# Antibody replacements at an arginine-rich site on a DUF3024 protein

An arginine, surrounded by residues from both chains of an antibody Fv, marked the site on the target, a DUF3024 domain-containing protein from Actinomycetota. All structures and outcomes described here were computed, and remain plausible predictions without experimental confirmation.

Target sequence: MAKIPDSTKASLHQRLSERARLRWPALSEIRMRYRAGFAYVDGVLADGQVLPLCRLRYADSARNWGFAIYRASHDDYEDSYLPTGVMGGPAEDALDTACGLYLNDPTVWT

Starting Fv: VH: EVQLVESGGGLVQPGGSLRLSCAASGFDLSDYFMNWVRQAPGKGLEWVSWISDKGSETYYADSVKGRFTISRDNAKNSLSLQMNSLRDEDTAVYYCAREGEALYPRYMAVWGQGTTVTVSS VL: DIQMTQSPSSVSASVGDRVTITCRASQGISSYLAWYQQKPGKAPKFLIYAASRLASGVPSRFSGSGSGTDFTLTISSLQPEDFATYYCLQEQELPLTFGGGTKVEIK

Predicted complex (target, then binder):
């Protein structure tokens, strides 16, 4: 049973907020929701619209997270691959993957 | 039709045990996180416990931790709450409530009708 | 743990009145807040999610607002069927925590 430590929640939010600021200026804010070992990442657009992005699963390391992409067509999350070809990695890679699909080319999703 | 039906409530003495069940119909329970919520007579709502969709992760309110065990049998589309070492303050109506993995409907939108547990000496 | 302070604990109002109920979180919860309506002897009814979005079938006289720590449920014109107790619930993290409830009584 992998509960996310409070210090890990804080560092995760800080790292994703900084990554969004540097790489994804369409997002005004990163919002986080947590359930036990799951972290849900939402982005806020400039007009205030909230965009669900991805779900991260904690595996006892703040540096490696299981990745699931949000699927707007089904309003759910699906375990998916990062560009590295594996289903987990740094939280920033997960953010970039989700933002790349939703902010650059949302038609890649189906 | 999506429905949750609780059962197993009754009268029990302090220190006793009781097992509640929640039968799901109209949807596949294995797709959703589940919660138990209780309400003492004349009091507000109190969250009791949470379980992940596969049952691999659980979480409990401090007031019941160590005494209650949430579990699920996805093959039977059912949720359970084993309650041990019951106390007078555990007297309440107990509800099961569905929470999904997705943002929507991952709020507790679907509730059962409740089952009543009375702990009385 | 996140504590939710709900006020007032009760209110008496007339049909047609505007009713405002507040919840305050002990720490920021973004917009991860739901509102529930409960009538005596019934399960809670899902009313509002994500602080401001109406659940399916909920009349437009209900509205929710707020983000961060301060949240409001408003009934713009109270109807006889709105006699109930209202609860807020923070949904950001476990343990999930309800406000203490607000009983709305029609004079």
């Amino acid at each position: 049973m992998a509960k996310i430590p409070d210090s890990t929640k804080a560092s995760l939010h800080q790292r994703l907020s900084e990554r969004a600021r540097l790489r994804w200026p369409a997002l005004s804010e990163i919002r986080m929701r947590y359930r036990a070992g799951f972290a849900y990442v939402d982005g806020v657009l400039a007009d205030g619209q909230v965009l669900p992005l991805c779900r991260l699963r904690y595996a006892d390391s703040a540096r490696n997270w299981g990745f699931a992409i949000y699927r707007a067509s089904h309003d759910d999350y699906e375990d998916s691959y990062l560009p590295t070809g594996v289903m987990g990695g740094p939280a920033e890679d997960a953010l970039d993957t989700a933002c790349g699909l939703y902010l650059n080319d949302p038609t890649v999703w189906t | 039709e999506v429905q949750l039906v609780e059962s197993g409530g009754g009268l029990v003495q302090p220190g006793g045990s009781l097992r509640l069940s929640c039968a799901a119909s109209g949807f596949d329970l294995s797709d959703y996180f589940m919660n138990w919520v209780r309400q003492a007579p004349g009091k507000g709502l109190e969250w009791v416990s949470w379980i992940s969709d596969k049952g691999s992760e659980t979480y409990y309110a401090d007031s019941v931790k160590g005494r209650f065990t949430i579990s699920r049998d996805n093959a039977k589309n059912s949720l359970s709450l084993q309650m041990n070492s019951l106390r007078d303050e555990d007297t309440a109506v107990y509800y099961c409530a569905r929470e999904g993995e997705a943002l929507y409907p991952r709020y507790m939108a679907v509730w059962g009708q409740g089952t009543t547990v009375t702990v009385s000496s | 743990d996140i504590q939710m302070t709900q006020s007032p604990s009760s209110v008496s109002a007339s049909v047609g009145d505007r009713v405002t109920i507040t919840c305050r979180a002990s720490q920021g919860i973004s917009s991860y807040l739901a509102w529930y309506q409960q009538k005596p002897g019934k399960a809670p009814k899902f009313l509002i999610y994500a602080a401001s979005r109406l659940a399916s079938g909920v009349p437009s006289r209900f509205s929710g607002s707020g983000s961060g720590t301060d949240f409001t449920l408003t009934i713009s014109s109270l109807q006889p069927e709105d006699f109930a107790t209202y609860y807020c619930l923070q949904e950001q993290e476990l343990p999930l925590t309800f406000g203490g409830g607000t009983k709305v009584e029609i004079k």

That arginine, Arg35, shared a strand with Arg31 and Arg33. Antibody residues are marked HC (heavy chain) or LC (light chain), and unmarked residues belong to the target. Numbering is sequential along each chain and follows no antibody scheme. Each mutant was compared with the parent, the best design up to that point, and its replacement was kept only if it improved the prediction.

## 1. HC p.Glu57Thr

The replacement HC p.Glu57Thr, in CDR-H2, gave a large predicted loss. The glutamate had rested against Phe38 and formed a salt bridge with the target's Arg57. Threonine is shorter and uncharged, so it probably could not sustain those contacts, although the mutant could not be placed reliably on the target.

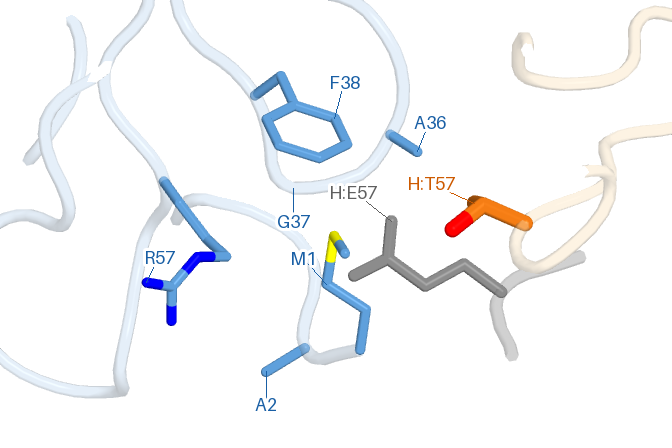
HC p.Glu57Thr is shown near Phe38 and Arg57, with the old side chain in gray, the new one in orange and target residues in blue. In every panel, a dashed line is a polar contact in that particular model; the discussion ignores those that don't recur across predictions.

## 2. LC p.Gln92Ile

Computed binding went down sharply with LC p.Gln92Ile, in CDR-L3. The glutamine side chain had hydrogen-bonded to the Met32 backbone, while its own backbone paired with that of Tyr34. Isoleucine has no polar side-chain group to make the former bond, which may explain why no dependable complex emerged.

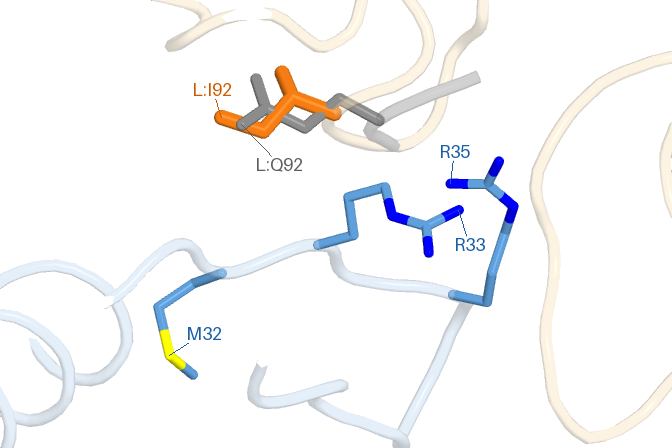
LC p.Gln92Ile is shown beside Met32, Arg33 and Arg35.

## 3. LC p.Glu93Ile

At the next CDR-L3 position, LC p.Glu93Ile produced a large predicted loss. The parent's glutamate had formed a salt bridge with Lys9, on a target helix. The mutant's placement was uncertain, but a hydrocarbon side chain would presumably leave that lysine without its partner.

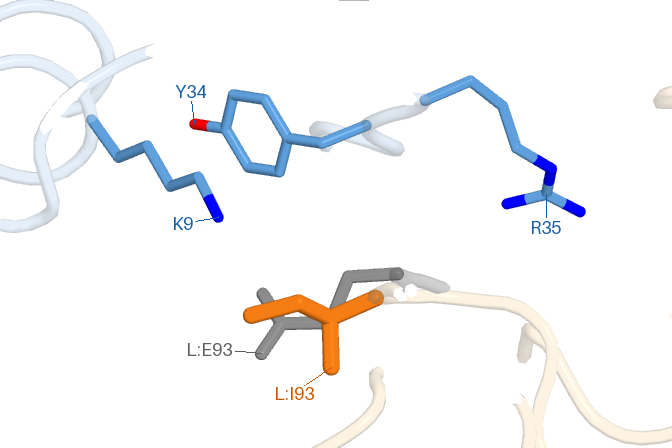
LC p.Glu93Ile is overlaid on the parent's pose near Lys9, Tyr34 and Arg35.

## 4. HC p.Glu57Phe

With HC p.Glu57Phe, computed binding fell far below that of the parent. An aromatic ring could in principle take over the glutamate's contact with Phe38, but not its salt bridge to the target's Arg57, and the model settled on no trustworthy arrangement. Together with the threonine mutant, this suggested a preference for a flexible, acidic side chain.

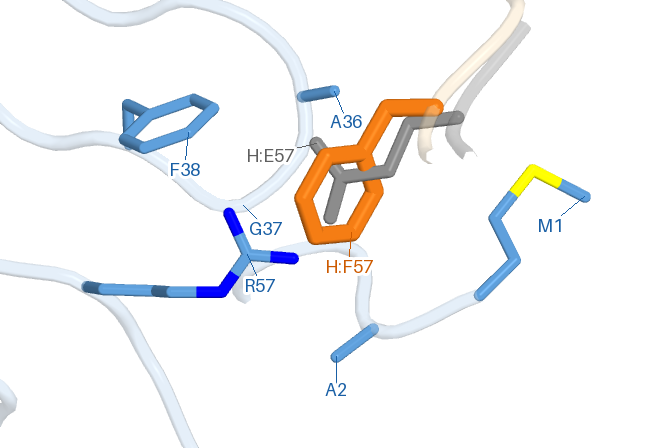
HC p.Glu57Phe is superimposed on the parent's pose beside Ala36, Phe38 and Arg57.

## 5. LC p.Gln92Trp

A large predicted loss followed LC p.Gln92Trp. The parent's hydrogen bonds to Met32 and Tyr34 could not be assessed in the mutant, whose orientation was unresolved. Tryptophan can donate a hydrogen bond, but its bulky, rigid ring probably could not meet the target backbone as the slender glutamine had.

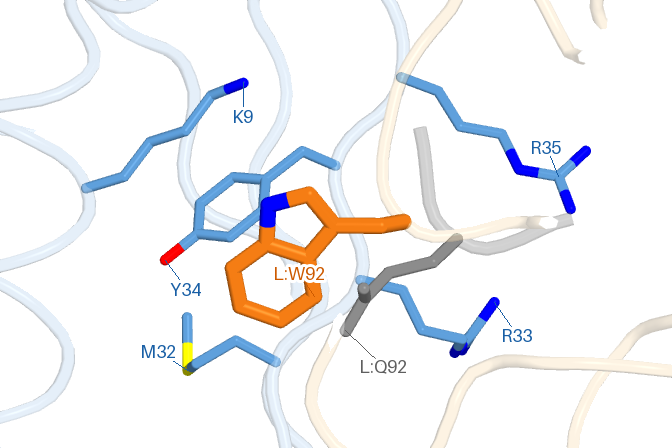
LC p.Gln92Trp appears with Lys9 and the stretch from Met32 to Arg35.

## 6. LC p.Gln92Pro

The LC p.Gln92Pro mutant showed a steep drop in computed binding and had no well-defined position on the target. Proline removed the amide that had reached the Met32 backbone. Its ring also restricts the main chain, which might additionally have disturbed the pairing with Tyr34.

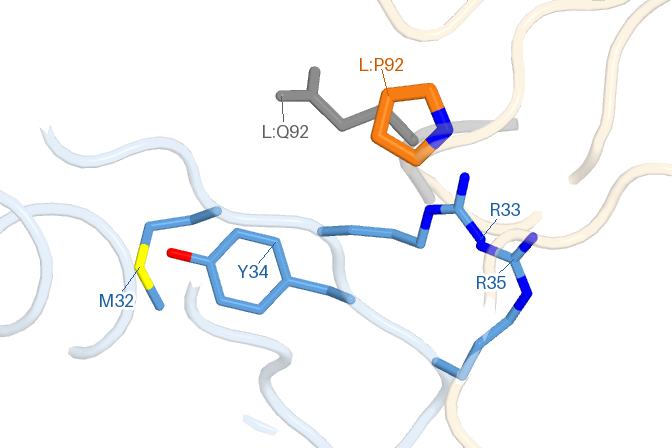
LC p.Gln92Pro is laid over the parent's pose alongside Met32, Arg33, Tyr34 and Arg35.

## 7. LC p.Glu91Tyr

In CDR-L3, LC p.Glu91Tyr led to a large predicted loss. The glutamate had held Arg35 through both a salt bridge and a backbone hydrogen bond. Tyrosine removed the charge and added bulk beside an already enclosed arginine. Either change could have mattered, and the modelled complex was too uncertain to separate them.

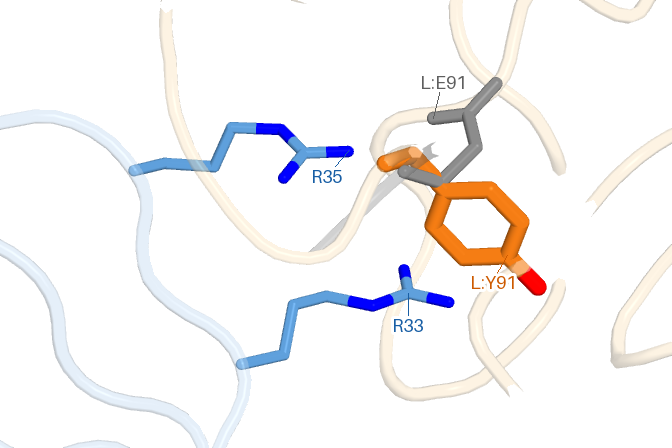
LC p.Glu91Tyr is overlaid on the parent's pose next to Arg33 and Arg35.

## 8. LC p.Gln92Phe

Computed binding went down a long way with LC p.Gln92Phe, and no reliable geometry was obtained. The phenyl ring offered nothing in place of the glutamine's hydrogen bond to Met32. Exposed backbone generally needs polar partners, so added hydrophobic surface was probably of little use here.

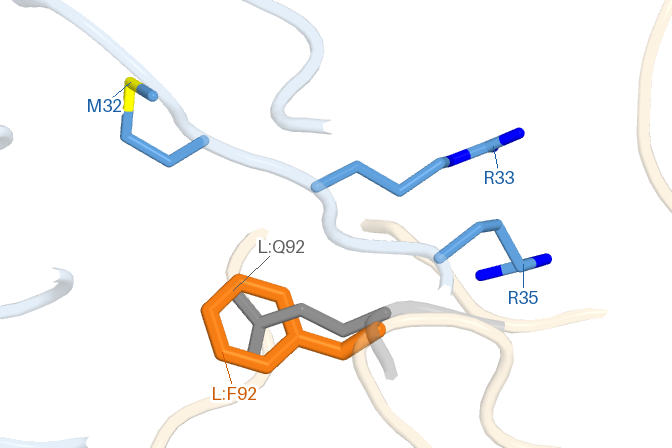
LC p.Gln92Phe is superimposed on the parent's pose near Met32, Arg33 and Arg35.

## 9. LC p.Gln92Leu

For LC p.Gln92Leu, the predicted loss was large and the mutant's placement doubtful. Leucine is close to glutamine in size and lacks the backbone restrictions of isoleucine or proline. Bulk alone therefore seemed an unlikely explanation at this position, and the missing amide, with its bond to Met32, was the simplest common cause.

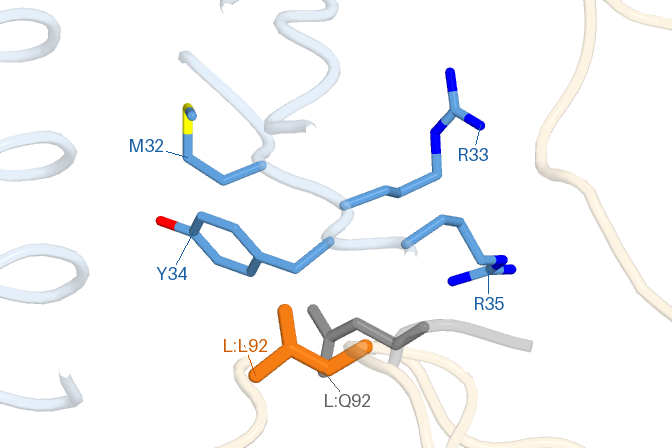
LC p.Gln92Leu is drawn with Met32, Arg33, Tyr34 and Arg35.

## 10. HC p.Leu29Phe

The replacement HC p.Leu29Phe, in CDR-H1, gave a large predicted gain, and this mutant became the parent. Neither residue made a lasting contact with the target, so direct contacts did not explain the result. This position commonly holds a phenylalanine that points into the antibody domain, and the ring may have supported the neighbouring loops from within.

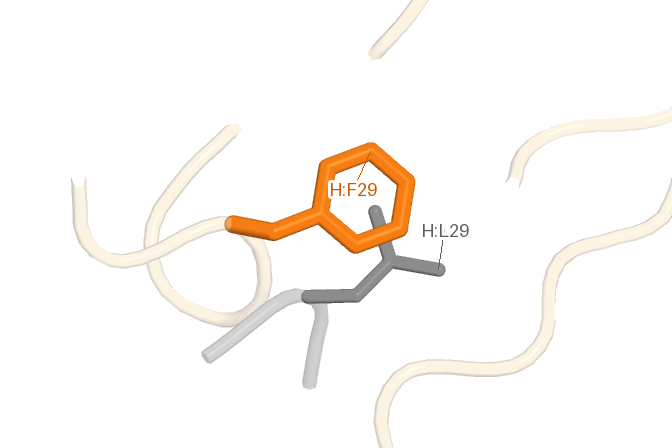
HC p.Leu29Phe is shown with no target residue near enough to be drawn.

## 11. LC p.Glu93Asn

On the new parent, LC p.Glu93Asn sent computed binding sharply down. The glutamate had paired with Lys9 and lain against Tyr34, despite the nearby negative charge of Asp6. Asparagine made only a hydrogen bond to Lys9, and HC Glu101 also lost its hydrogen bond and packing with Tyr40. As with isoleucine, the result suggested that the salt bridge was worth more than any relief from Asp6 repulsion.

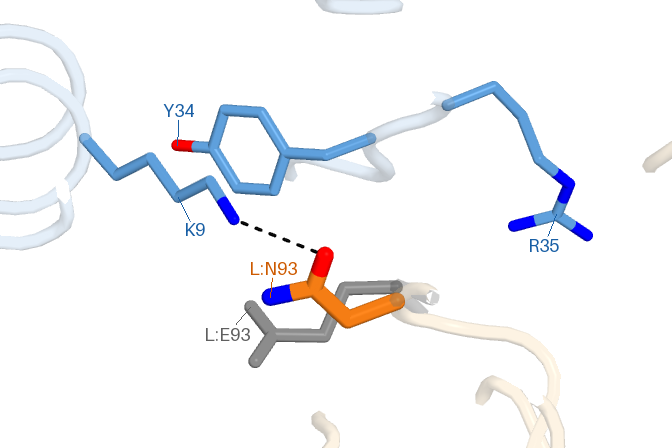
LC p.Glu93Asn appears beside Lys9, Tyr34 and Arg35.

## 12. LC p.Tyr32Lys

A large predicted loss accompanied LC p.Tyr32Lys, in CDR-L1. The tyrosine had lain across Arg31, Met32 and Arg33 and hydrogen-bonded to Asp42, whereas the mutant could not be positioned with confidence. Lysine lacks the broad ring, and its positive charge was probably unwelcome beside the arginines.

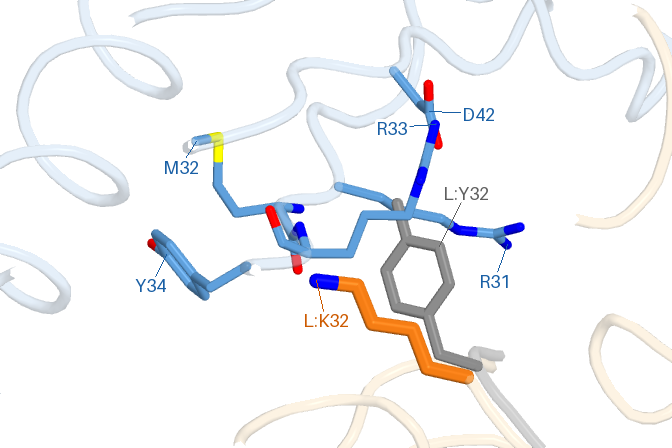
LC p.Tyr32Lys is laid over the parent's pose with Arg31, Met32, Arg33 and Asp42.

## 13. LC p.Arg53Gly

Computed binding went up with LC p.Arg53Gly, in CDR-L2, and the replacement was carried forward. The arginine had only grazed Val50, and glycine made no persistent contact. Elsewhere, HC Glu57 lost a hydrogen bond to the Gly37 backbone. These changes did not account for the gain, although removing a positive charge may have suited so basic a site.

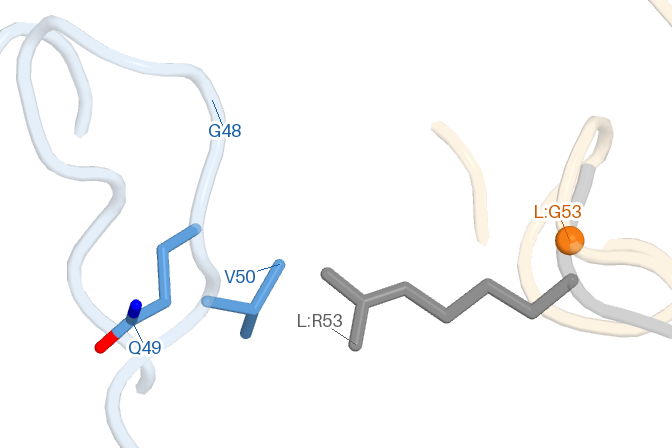
LC p.Arg53Gly is shown near Gly48, Gln49 and Val50.

## 14. LC p.Ser30Ala

The CDR-L1 mutant LC p.Ser30Ala showed a large predicted loss. Alanine sat against Arg31 as serine had, so the local contact offered no explanation. Farther away, LC Glu91 gained a salt bridge to Arg35 that this parent lacked, but HC Glu101 lost its backbone hydrogen bond to Arg33 and its contacts with Tyr40. Removing the hydroxyl may have shifted how the whole Fv was seated.

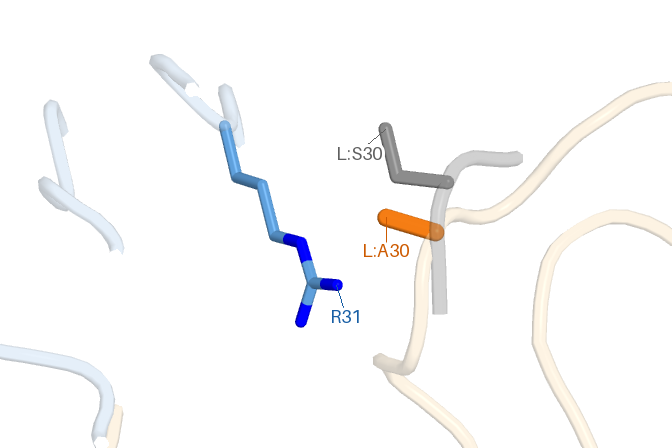
LC p.Ser30Ala is drawn next to Arg31.

## 15. HC p.Ala102Phe

With HC p.Ala102Phe, in CDR-H3, computed binding dropped steeply. Both residues touched Asp75, and the much larger ring found no additional partner. The contacts left the cause open, but a bulky hydrophobic group may have fitted poorly against a carboxylate that favors water or polar neighbours.

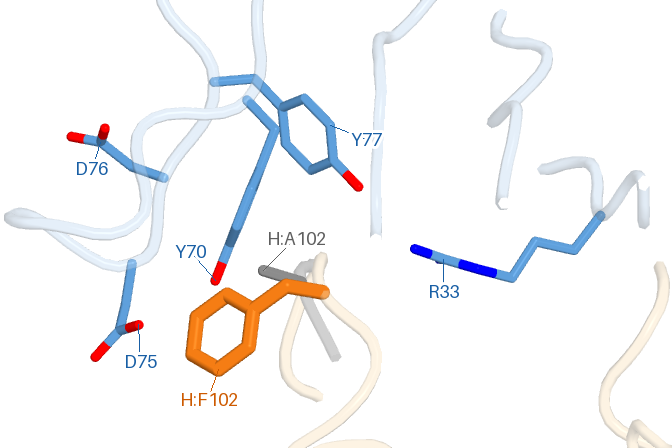
HC p.Ala102Phe appears among Arg33, Tyr70, Asp75, Asp76 and Tyr77.

## 16. LC p.Leu94Trp

The replacement LC p.Leu94Trp, in CDR-L3, resulted in a large predicted loss. Leucine had formed part of the wall around Arg35, which HC Trp50 also lined. A further indole may have overcrowded that space, although the mutant yielded no dependable structure in which to check this.

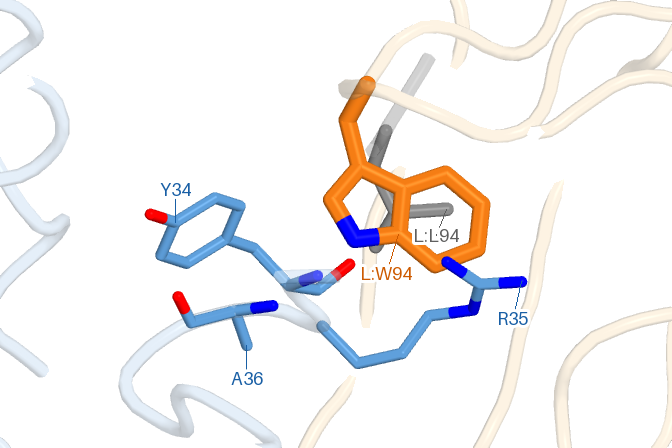
LC p.Leu94Trp is overlaid on the parent's pose beside Tyr34, Arg35 and Ala36.

## 17. LC p.Gln92Ile

Repeated on the parent carrying HC Phe29 and LC Gly53, LC p.Gln92Ile again lowered computed binding greatly. The glutamine had still bonded to the backbones of Met32 and Tyr34, and without it the complex was once more poorly defined. The gains elsewhere had apparently not made this side chain dispensable.

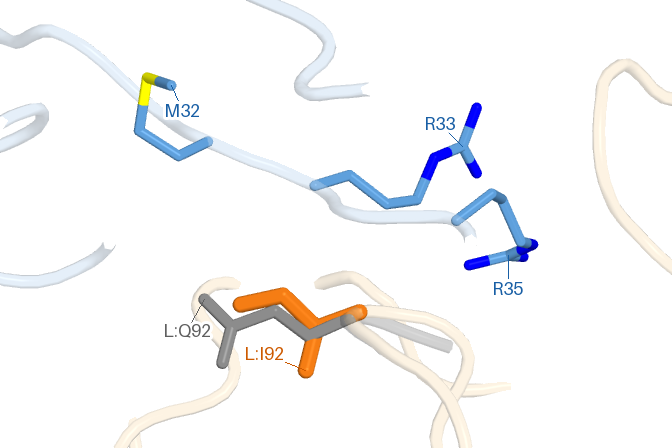
LC p.Gln92Ile is shown with Met32, Arg33 and Arg35.

## 18. HC p.Pro105Asn

In CDR-H3, HC p.Pro105Asn brought a predicted gain and was retained. Like the proline, asparagine only brushed Asp75, but contacts changed around it. HC Glu99 gained a salt bridge with Arg33, HC Ala102 met Tyr77, and HC Leu103 formed a backbone hydrogen bond to Asp75, while LC Tyr32 lost one to the Arg31 backbone. Releasing the proline's constraint may have let the loop settle more closely on the target.

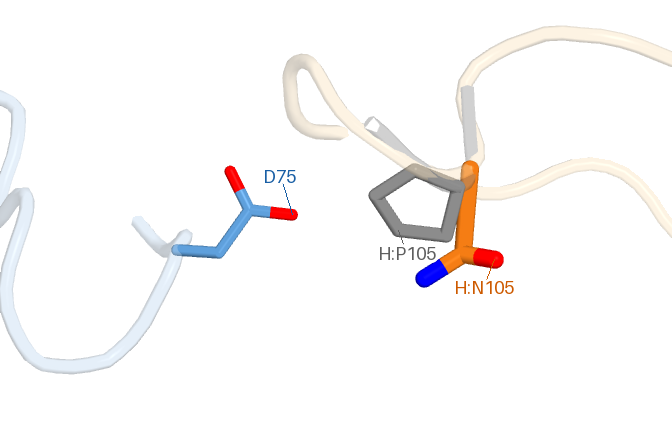
HC p.Pro105Asn is drawn beside Asp75.

## The best design and the target's preferences

The best design combined HC p.Leu29Phe, LC p.Arg53Gly and HC p.Pro105Asn. It showed a large predicted gain over the starting Fv, and its interface was modelled with confidence.

Final Fv: VH: EVQLVESGGGLVQPGGSLRLSCAASGFDFSDYFMNWVRQAPGKGLEWVSWISDKGSETYYADSVKGRFTISRDNAKNSLSLQMNSLRDEDTAVYYCAREGEALYNRYMAVWGQGTTVTVSS VL: DIQMTQSPSSVSASVGDRVTITCRASQGISSYLAWYQQKPGKAPKFLIYAASGLASGVPSRFSGSGSGTDFTLTISSLQPEDFATYYCLQEQELPLTFGGGTKVEIK

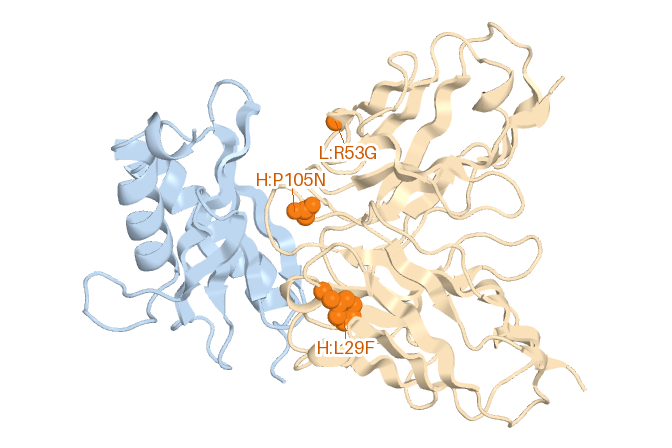
The whole final complex is shown with the target in pale blue, the Fv in pale orange and the side chains that differ from the start as orange spheres.

The predictions favored a binder that met the strand from Arg31 to Arg35 with acidic groups, backbone hydrogen bonds and closely fitted packing. On the light chain, this meant an amide at LC Gln92 for the Met32 backbone, an acid at LC Glu93 for Lys9, and a hydroxyl-bearing ring at LC Tyr32 to cover the strand and reach Asp42. Small, polar LC Ser30 was preferred beside Arg31, as were LC Glu91 and medium-sized LC Leu94 beside Arg35.

On the heavy chain, HC Glu99 paired with Arg33 and Arg35, HC Glu101 paired with Arg55, and HC Trp50 flanked Arg35, although none of these was varied. Small HC Ala102 was preferred next to Asp75. HC Glu57 outperformed both alternatives, but it ended up against Met1 and Ala36. Like LC Glu91, it lacked its initial salt bridge in the final model, so charge pairing may not have been its only role.

The predictions disfavored exchanging polar contact residues for hydrophobic ones, neutralizing the tested glutamates, putting large rings at HC Ala102 or LC Leu94, and placing lysine against the arginine-rich strand. They favored keeping those contacts intact and adjusting positions with little or no direct contact: an aromatic residue at HC position 29, glycine over arginine at LC position 53, and asparagine over proline at HC position 105.